Designing an antibody against an Actinomycetes carrier domain

The target is a carrier domain-containing protein from Actinomycetes, possibly just one domain of it.

Target sequence: MTIGEAEQVTVEPTGDTVREWLRERVATHTGREPSGIADDVPLHRYGFDSLYAVTLCLEVEERFALPIEPTSVWDHPTVTRLTAFIEGQLAGA

Starting antibody Fv, with heavy (HC) and light (LC) chains each numbered sequentially: VH: QVQLQESGAEVMKPGASVKISCKATGYHFTIDVFEWVKQRPGHGLEWIGEIIIKYRILYYNEKFKGKATFTADTSSNTAYMQLSSLTSEDSAVYYCARTNNGDAYWGQGTTLTVSS VL: DIELTQSPATLSVTPGDSVSLSCRASQSVGKLLHWYQQKSHESPRLLIKYASELESGIPSRFSGSGSGTDFTLSINSVETEDFGMYFCQQLFSIHITFGGGTKLEIK

In silico complex, binder last:
């Protein structure tokens, strides 16, 4: 029969946590303060390029244990949309 | 140095279609974002839209949906804009522009004249 | 769409004068506003990026200020080569818009 199971509590990232982290990473990569990043502006408007997109994907994988492709950044080209994408991927685990 | 070379001036009749090209040379951008802008004589600048060539992502100004169609040839770093169902309102100078790290580089402009 | 209103429409000055050109946005664009110069028969030239950052190769007599909805391009001691059109551009929304322009002309 079943062995007694310990209940594990996992803390899922919230949208605000992912959003704030992404804003900070975009600001760092573009040499700006986080307050200079608007969440609904396409990232290329800040000079965010494909090198930064690759680096960001590696940071997402490290931070959230979630491998994503650089094309995901351009398919979801704002902090708001990329946050929703990451949250959706984490929830679908 | 980055240079954007647009195709030459066009004279067209109403109802026709035209395809304007924009070739980038000098440096291979890490993100190939091309902007398209319309300027009528005595008027300001009007954004038509942009294409991110590497990922084939398109953004159109809603005003130009159905009028403008963007394509690109990644092997030649060339962006294209087709304008359809031409009217006299389409007579303008059309610029392509490319952005990199906040900087902007502009083509020389393509003059389109639509006359009946 | 975010509307950009530039004023004045025309500004007549003598070389050596200092001037300010205004751009007002219909809603906040943060600092995502660029200033362009366009001389007759030329393509636009970027002067100021992100409200206040002077583009490389642009003379230091040009400066930009503002954030949110109210922006100013300043030219300290206008030179003869500065006459032409000036446009603001916002990049805050997916749909980029430009101001109607200010013509800087010799008095």
């Amino acid at each position: 029969m079943t062995i007694g199971e310990a209940e594990q509590v996992t803390v899922e990232p919230t949208g605000d946590t992912v959003r704030e982290w992404l804003r900070e990473r975009v600001a760092t990569h573009t040499g700006r303060e986080p307050s200079g990043i608007a969440d609904d502006v396409p990232l290329h408007r800040y000079g965010f390029d494909s090198l930064y997109a690759v680096t960001l994907c590696l940071e997402v994988e490290e931070r959230f244990a979630l491998p994503i492709e650089p094309t995901s950044v351009w398919d979801h080209p704002t902090v708001t949309r990329l946050t929703a994408f990451i949250e959706g991927q984490l929830a679908g685990a | 140095q980055v240079q954007l070379q647009e195709s030459g001036a066009e004279v067209m009749k109403p109802g026709a279609s035209v395809k304007i090209s924009c070739k980038a040379t000098g440096y291979h951008f890490t993100i190939d974002v091309f902007e398209w802008v319309k300027q009528r004589p005595g008027h300001g600048l009007e954004w038509i839209g942009e294409i991110i060539i590497k990922y084939r992502i398109l953004y159109y100004n809603e005003k130009f949906k159905g009028k403008a169609t963007f394509t690109a040839d990644t092997s030649s770093n060339t962006a294209y804009m087709q304008l359809s169902s031409l009217t006299s309102e389409d007579s303008a100078v059309y610029y392509c522009a490319r952005t990199n790290n906040g900087d902007a580089y502009w083509g020389q402009g393509t003059t389109l004249t639509v006359s009946s | 769409d975010i509307e950009l209103t530039q004023s004045p429409a025309t500004l007549s000055v003598t070389p050596g004068d200092s001037v300010s050109l205004s751009c007002r946005a219909s809603q906040s664009v943060g600092k995502l506003l660029h200033w362009y110069q366009q001389k007759s028969h030329e393509s636009p030239r970027l002067l100021i990026k992100y409200a206040s950052e002077l583009e490389s190769g642009i003379p230091s007599r040009f400066s930009g200020s503002g954030s949110g909805t109210d922006f100013t391009l300043s030219i300290n001691s206008v030179e003869t080569e500065d006459f032409g059109m000036y446009f603001c551009q916002q990049l805050f929304s997916i749909h980029i818009t430009f101001g109607g322009g200010t013509k800087l002309e010799i008095k």

Every structure and binding outcome here is a computer prediction, not a measurement.

1. Q: LC Tyr50 rests against target Arg32, Arg45 and Tyr46 and hydrogen-bonds to the Arg45 backbone. Is LC Y50V predicted to bind tighter or looser than the starting design, our first incumbent? A: Looser. Valine makes no lasting contact, and the antibody shifts. It probably lacks the reach, and it has no hydroxyl for the hydrogen bond.

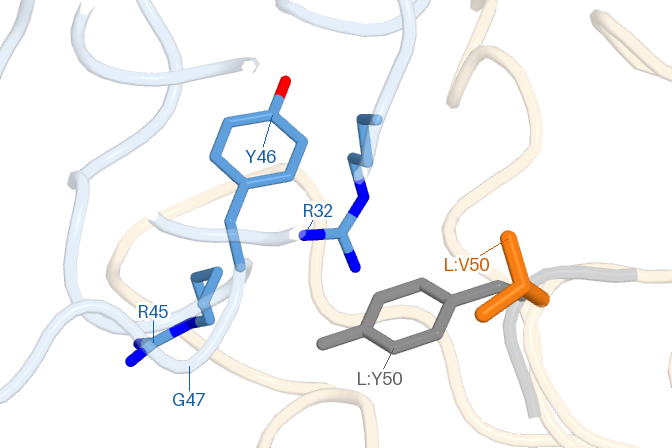
LC Y50V near target Arg32, Arg45 and Tyr46, with old side chains gray, new ones orange and the target blue. Here and below, any dashes link polar atoms that lie close in one sampled model; the description keeps to bonds found in a majority of the models.

2. Q: HC Ile31 lies against target Asp49 and Trp74. True or false: HC I31V is predicted to outperform the incumbent. A: False, they roughly tie, and the incumbent stays. Valine touches target Ser50 instead, apparently an even trade.

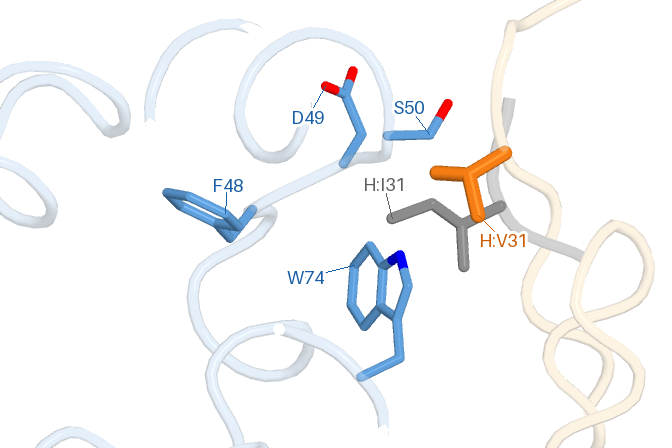
HC I31V beside target Asp49, Ser50 and Trp74.

3. Q: HC Glu50 hydrogen-bonds to target His44 and salt-bridges Arg45, HC Tyr59 grazes His44 and Pro77, and LC Leu32 contacts Tyr46. Is HC E50Y/Y59V with LC L32W predicted to at least match the incumbent? A: No, it falls far short, with no reliable binding pose. Losing the salt bridge and crowding position 32 are both plausible causes.

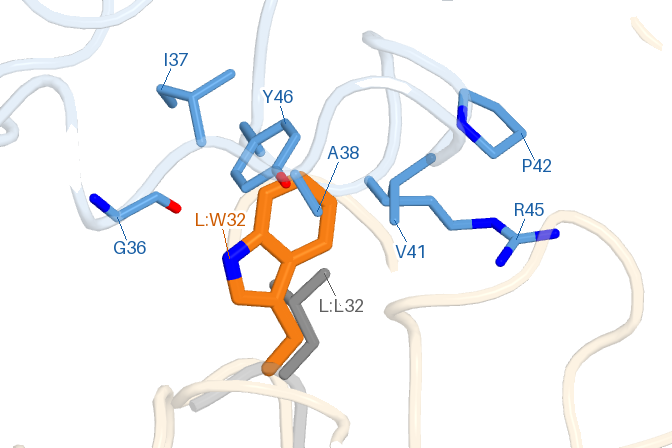
LC L32W overlaid on the earlier pose, near target Val41, Arg45 and Tyr46.

4. Q: HC Asn101 brushes target Gly47 and Asp49, HC Gly102 brushes Gly47, and LC Ile96 leans on Arg45. What's the likely effect of HC N101D/G102L with LC I96F? A: A large predicted loss, with no dependable pose. The new aspartate might repel target Asp49, though either bulkier swap could also be responsible.

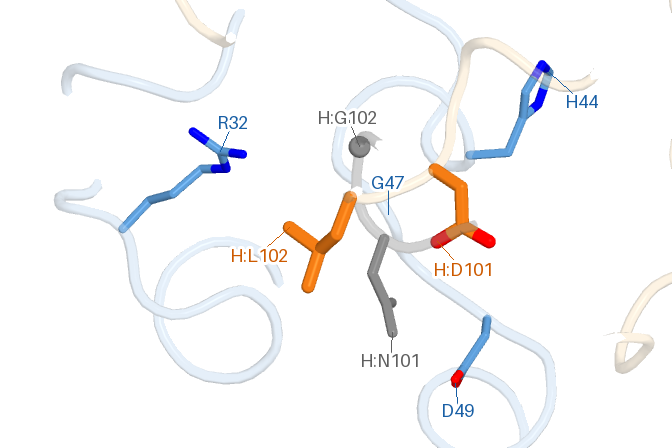
HC N101D/G102L overlaid on the earlier pose, near target Gly47 and Asp49.

5. Q: LC Leu91 touches target Arg45 and makes a backbone hydrogen bond to it, LC Leu32 contacts Tyr46, and HC Tyr59 skims His44 and Pro77. Can HC Y59N with LC L32V/L91H out-bind the incumbent? A: No, it is predicted to be far weaker and finds no convincing pose. Replacing both leucines may disrupt the nonpolar surface around target Arg45 and Tyr46.

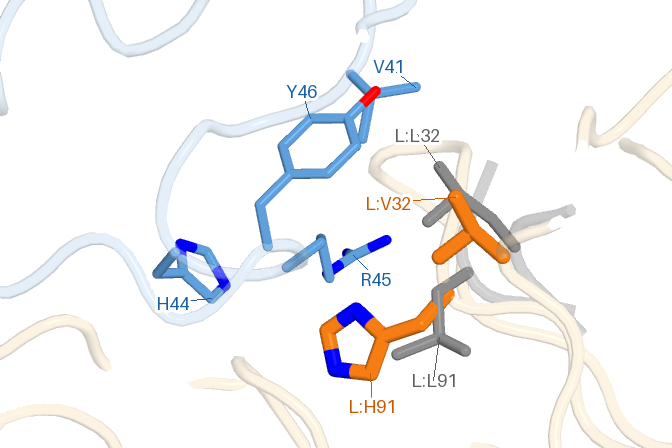
LC L32V/L91H overlaid on the earlier pose, near target Arg45 and Tyr46.

6. Q: LC Leu32 and Tyr50 both meet target Tyr46, and Tyr50 also reaches Arg32 and Arg45. Weaker or stronger: the binder with LC L32F/Y50L? A: Much weaker in the prediction, and its placement is uncertain. Leucine cannot supply the tyrosine's hydroxyl, and phenylalanine may fit poorly next to it.

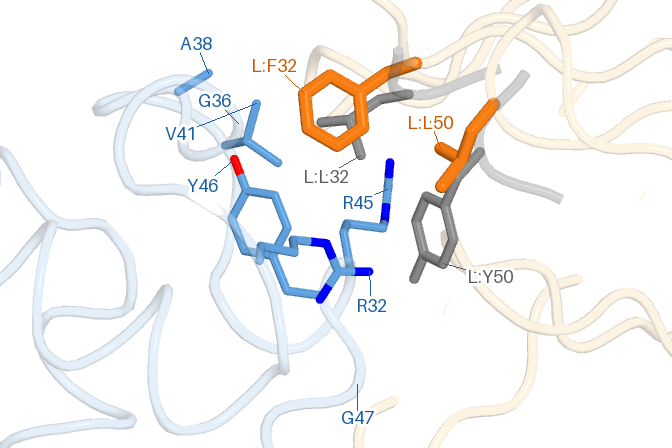
LC L32F/Y50L near target Arg32, Arg45 and Tyr46.

7. Q: HC Glu50 engages target His44 and Arg45, HC Tyr59 lightly touches His44 and Pro77, and LC Ser93 makes a backbone hydrogen bond to Arg45. Is HC E50P/Y59K with LC S93Y modelled as tighter or looser? A: Looser. The antibody docks differently: HC Pro50 grazes target Leu51, HC Lys59 grazes Glu69, and LC Tyr93 makes a backbone hydrogen bond to Ser50. The lost glutamate may have anchored the original pose.

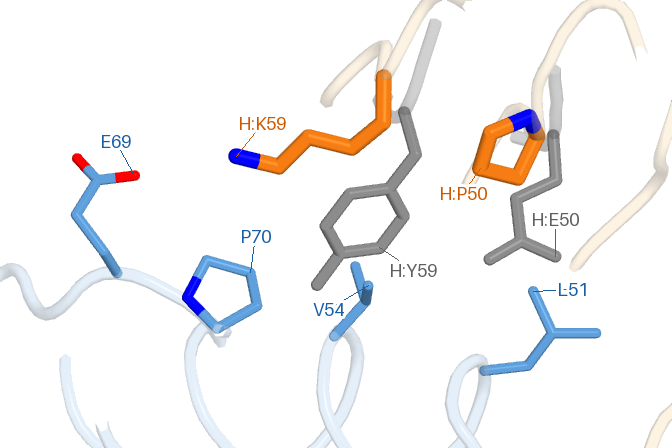
HC E50P/Y59K near target Leu51 and Glu69, with the old binder overlaid on the new pose.

8. Q: HC Asn101 only skims target Gly47 and Asp49, and LC Lys31 has no stable contact. True or false: HC N101R with LC K31D is predicted to outperform the incumbent. A: True, and it becomes the incumbent. HC Arg101 lies against target Asp49 and salt-bridges it, while LC Asp31 pairs with target Arg32, which LC Tyr50 releases. Both swaps place an opposite charge beside a target charge, so either or both may help.

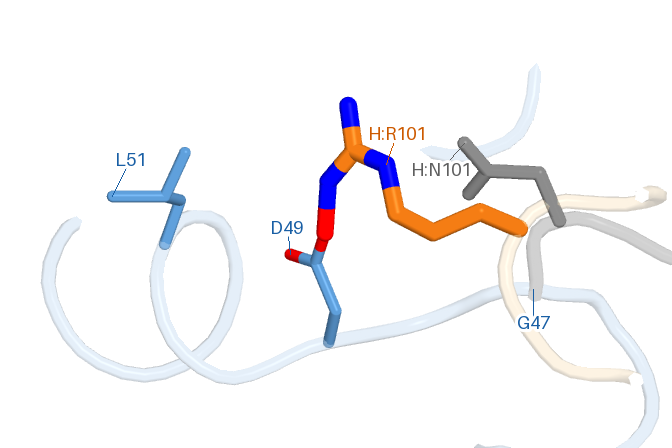
HC N101R beside target Gly47, Asp49 and Leu51.

9. Q: HC Asn100 brushes target His44 and Asp49, and LC Leu32 now contacts Val41 as well as Tyr46. Is HC N100Y with LC L32F expected to bind at least as well as the new incumbent? A: No, it falls short. LC Phe32 adds contact with target Arg45, but HC Tyr100 only grazes Asp49, and HC Arg101 sits less snugly against that aspartate. The extra bulk may disturb the fit.

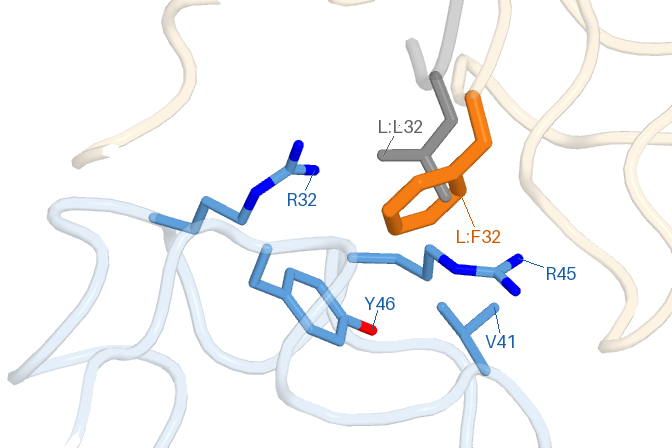
LC L32F near target Val41, Arg45 and Tyr46.

10. Q: LC Asp31 salt-bridges target Arg32, while HC Arg56 has no regular partner. What's the likely effect of HC R56D with LC D31G? A: A predicted loss. Neither new residue holds the target, although LC Tyr50 returns to Arg32. The missing salt bridge is the simplest explanation, but the HC swap may contribute.

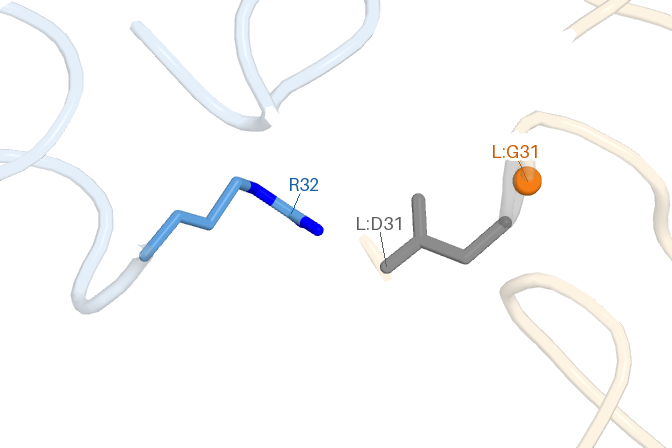
LC D31G near target Arg32.

11. Q: LC Ile96 sits against target Arg45. Can LC I96K out-bind the incumbent? A: No, predicted binding is far weaker, and no trustworthy pose emerges. Lysine replaces a nonpolar contact with a positive charge beside the arginine, which probably repels it.

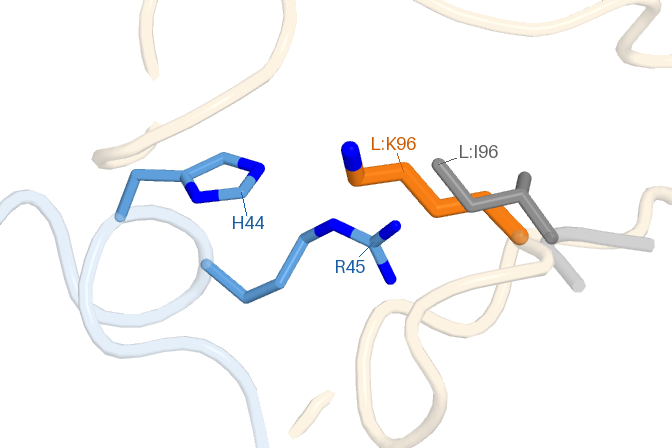
LC I96K overlaid on the earlier pose, near target His44 and Arg45.

12. Q: LC Leu32 touches target Val41 and Tyr46, and LC Leu91 holds Arg45. Weaker or stronger: the binder with LC L32T/L91V? A: Weaker, as modelled. Val91 keeps the Arg45 contacts, but Thr32 loses Val41, and HC Arg101 nestles less closely against target Asp49. The shorter side chains may leave the interface underfilled.

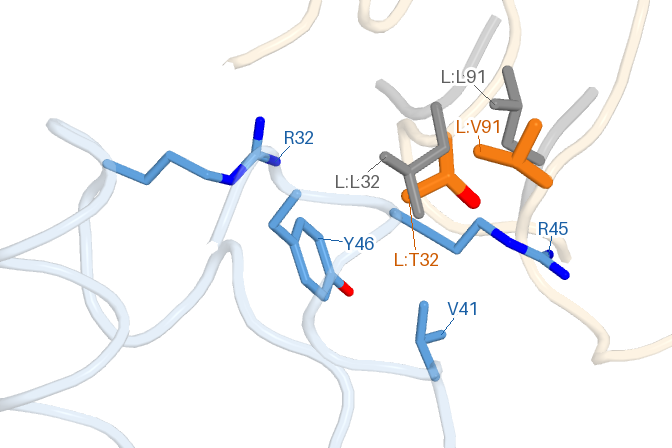
LC L32T/L91V near target Val41, Arg45 and Tyr46.

13. Q: LC Leu32 spans target Val41 and Tyr46. Is LC L32F on its own predicted to bind tighter or looser? A: Much looser. The ring contacts Arg45 and Tyr46 but gives up Val41, suggesting that leucine's shape suits this spot better. The contacts don't explain why the drop exceeds that of variant 9, which includes the same swap.

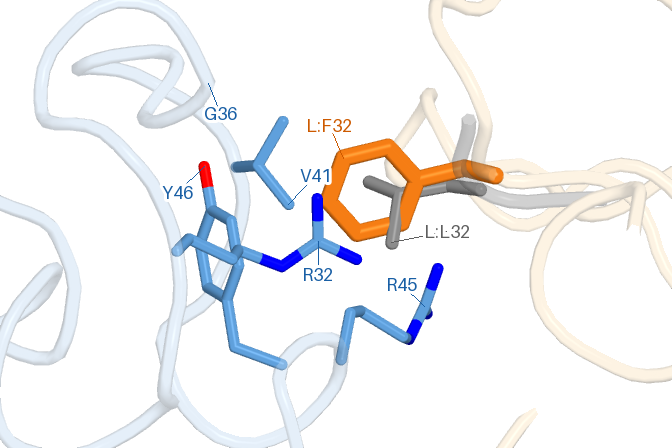
LC L32F beside target Val41, Arg45 and Tyr46.

14. Q: HC Phe29, in the first HC binding loop, has no lasting target contact. True or false: HC F29S is predicted to outperform the incumbent. A: True, and it takes over. Serine makes no lasting contact either, while HC Asp32 loses its hydrogen bonding to target Ser50 and HC Ile52 leaves Trp74. The contacts don't explain the gain; an indirect effect on loop shape is possible.

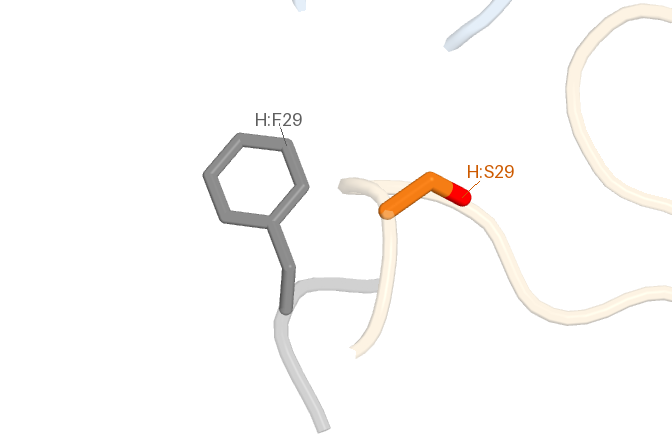
HC F29S, with the old binder overlaid on the new pose and no target residue close enough to draw.

15. Q: HC Val33 touches target His44, and HC Tyr55 rests on Trp74 while hydrogen-bonding to it and to Ser50. Is HC V33T/Y55S predicted to hold level with the incumbent or better? A: No, it falls short. Thr33 still touches His44 and Ser55 still touches Trp74, but the tyrosine's hydrogen bonds vanish, and HC Ile57 slides from Trp74 to target Asp75 and Pro77. Serine is probably too short to stand in for tyrosine.

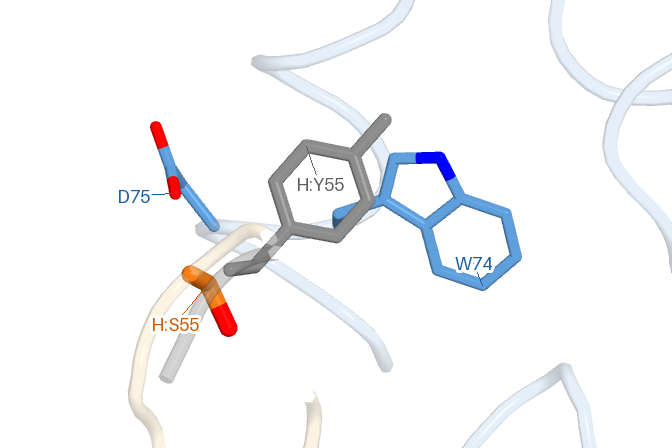
HC Y55S near target Trp74 and Asp75, with the old binder overlaid on the new pose.

16. Q: HC Tyr55 links target Ser50 and Trp74, while LC Tyr50 contacts Arg32 and Tyr46 and hydrogen-bonds to the Arg45 backbone. What's the likely effect of HC Y55D with LC Y50F? A: A predicted loss. HC Asp55 still touches Trp74 but sits near the like-charged target Asp75, and LC Phe50 keeps only Tyr46. Both positions lose their hydrogen bonds, so either swap could be costly.

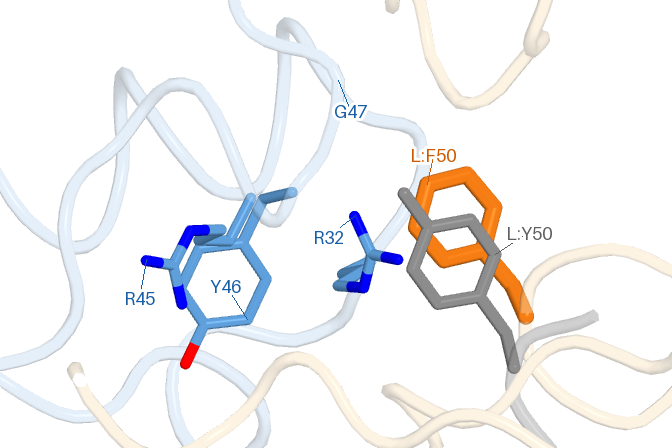
LC Y50F near target Arg32, Arg45 and Tyr46.

17. Q: HC Ile31 contacts target Asp49 and Trp74, LC Glu55 has no steady partner, and LC Ile94 makes a backbone hydrogen bond to Arg45. Can HC I31F with LC E55F/I94D out-bind the incumbent? A: Yes, in the prediction, and all three swaps are kept. HC Phe31 adds target His44 and Ser50 to its contacts, LC Asp94 retains the backbone bond, and LC Phe55 has no regular contact. HC Tyr55 loses its hydrogen bond to Trp74. The broader aromatic contact may help, as may negative charge near Arg45, but neither is tested alone.

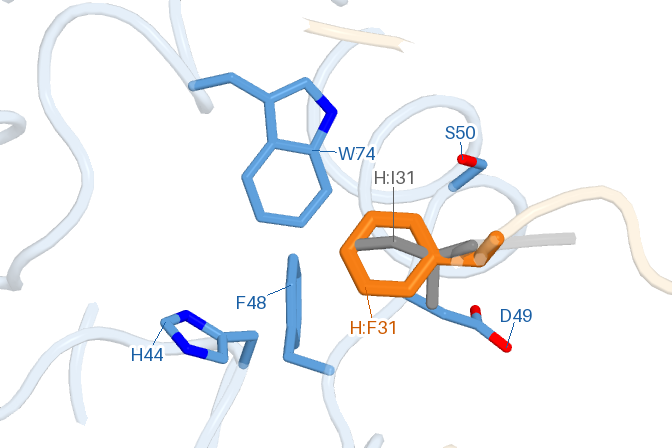
HC I31F among target His44, Asp49, Ser50 and Trp74.

Variant 17 is the overall best, predicted to bind far better than the start, with a confidently modelled interface. It carries HC F29S/I31F/N101R and LC K31D/E55F/I94D.

Final sequence: VH: QVQLQESGAEVMKPGASVKISCKATGYHSTFDVFEWVKQRPGHGLEWIGEIIIKYRILYYNEKFKGKATFTADTSSNTAYMQLSSLTSEDSAVYYCARTNRGDAYWGQGTTLTVSS VL: DIELTQSPATLSVTPGDSVSLSCRASQSVGDLLHWYQQKSHESPRLLIKYASELFSGIPSRFSGSGSGTDFTLSINSVETEDFGMYFCQQLFSDHITFGGGTKLEIK

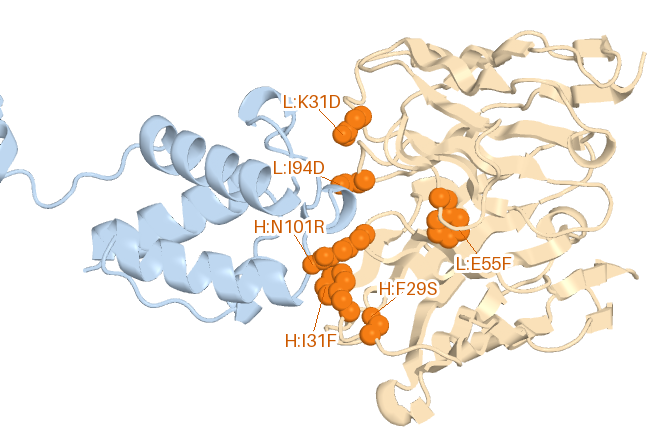
The final complex, with the target pale blue, the binder pale orange and changed side chains as orange spheres.

So what does this target want? The predictions favor a close fit around its helical His44, Arg45 and Tyr46. Arg45 takes an acidic partner at HC 50, nonpolar contacts from LC Leu91 and Ile96, and backbone hydrogen bonds from LC 91, 93 and 94. Tyr46 is best served by leucine at LC 32 and by tyrosine at LC 50, which also hydrogen-bonds to the target backbone.

Around that core, the predictions favor complementary charges: arginine at HC 101 for target Asp49, and aspartate at LC 31 for target Arg32. Near target Ser50 and Trp74, they favor phenylalanine at HC 31 and tyrosine at HC 55. These preferences come from combined swaps and are less certain individually. Serine at HC 29 also helps, for unclear reasons.

The clearest things to avoid are lysine at LC 96, phenylalanine at LC 32 and valine at LC 50, each of which lowers predicted binding on its own. Variants that remove HC Glu50 or put an acid near target Asp49 or Asp75 also fare worse, though always alongside other swaps.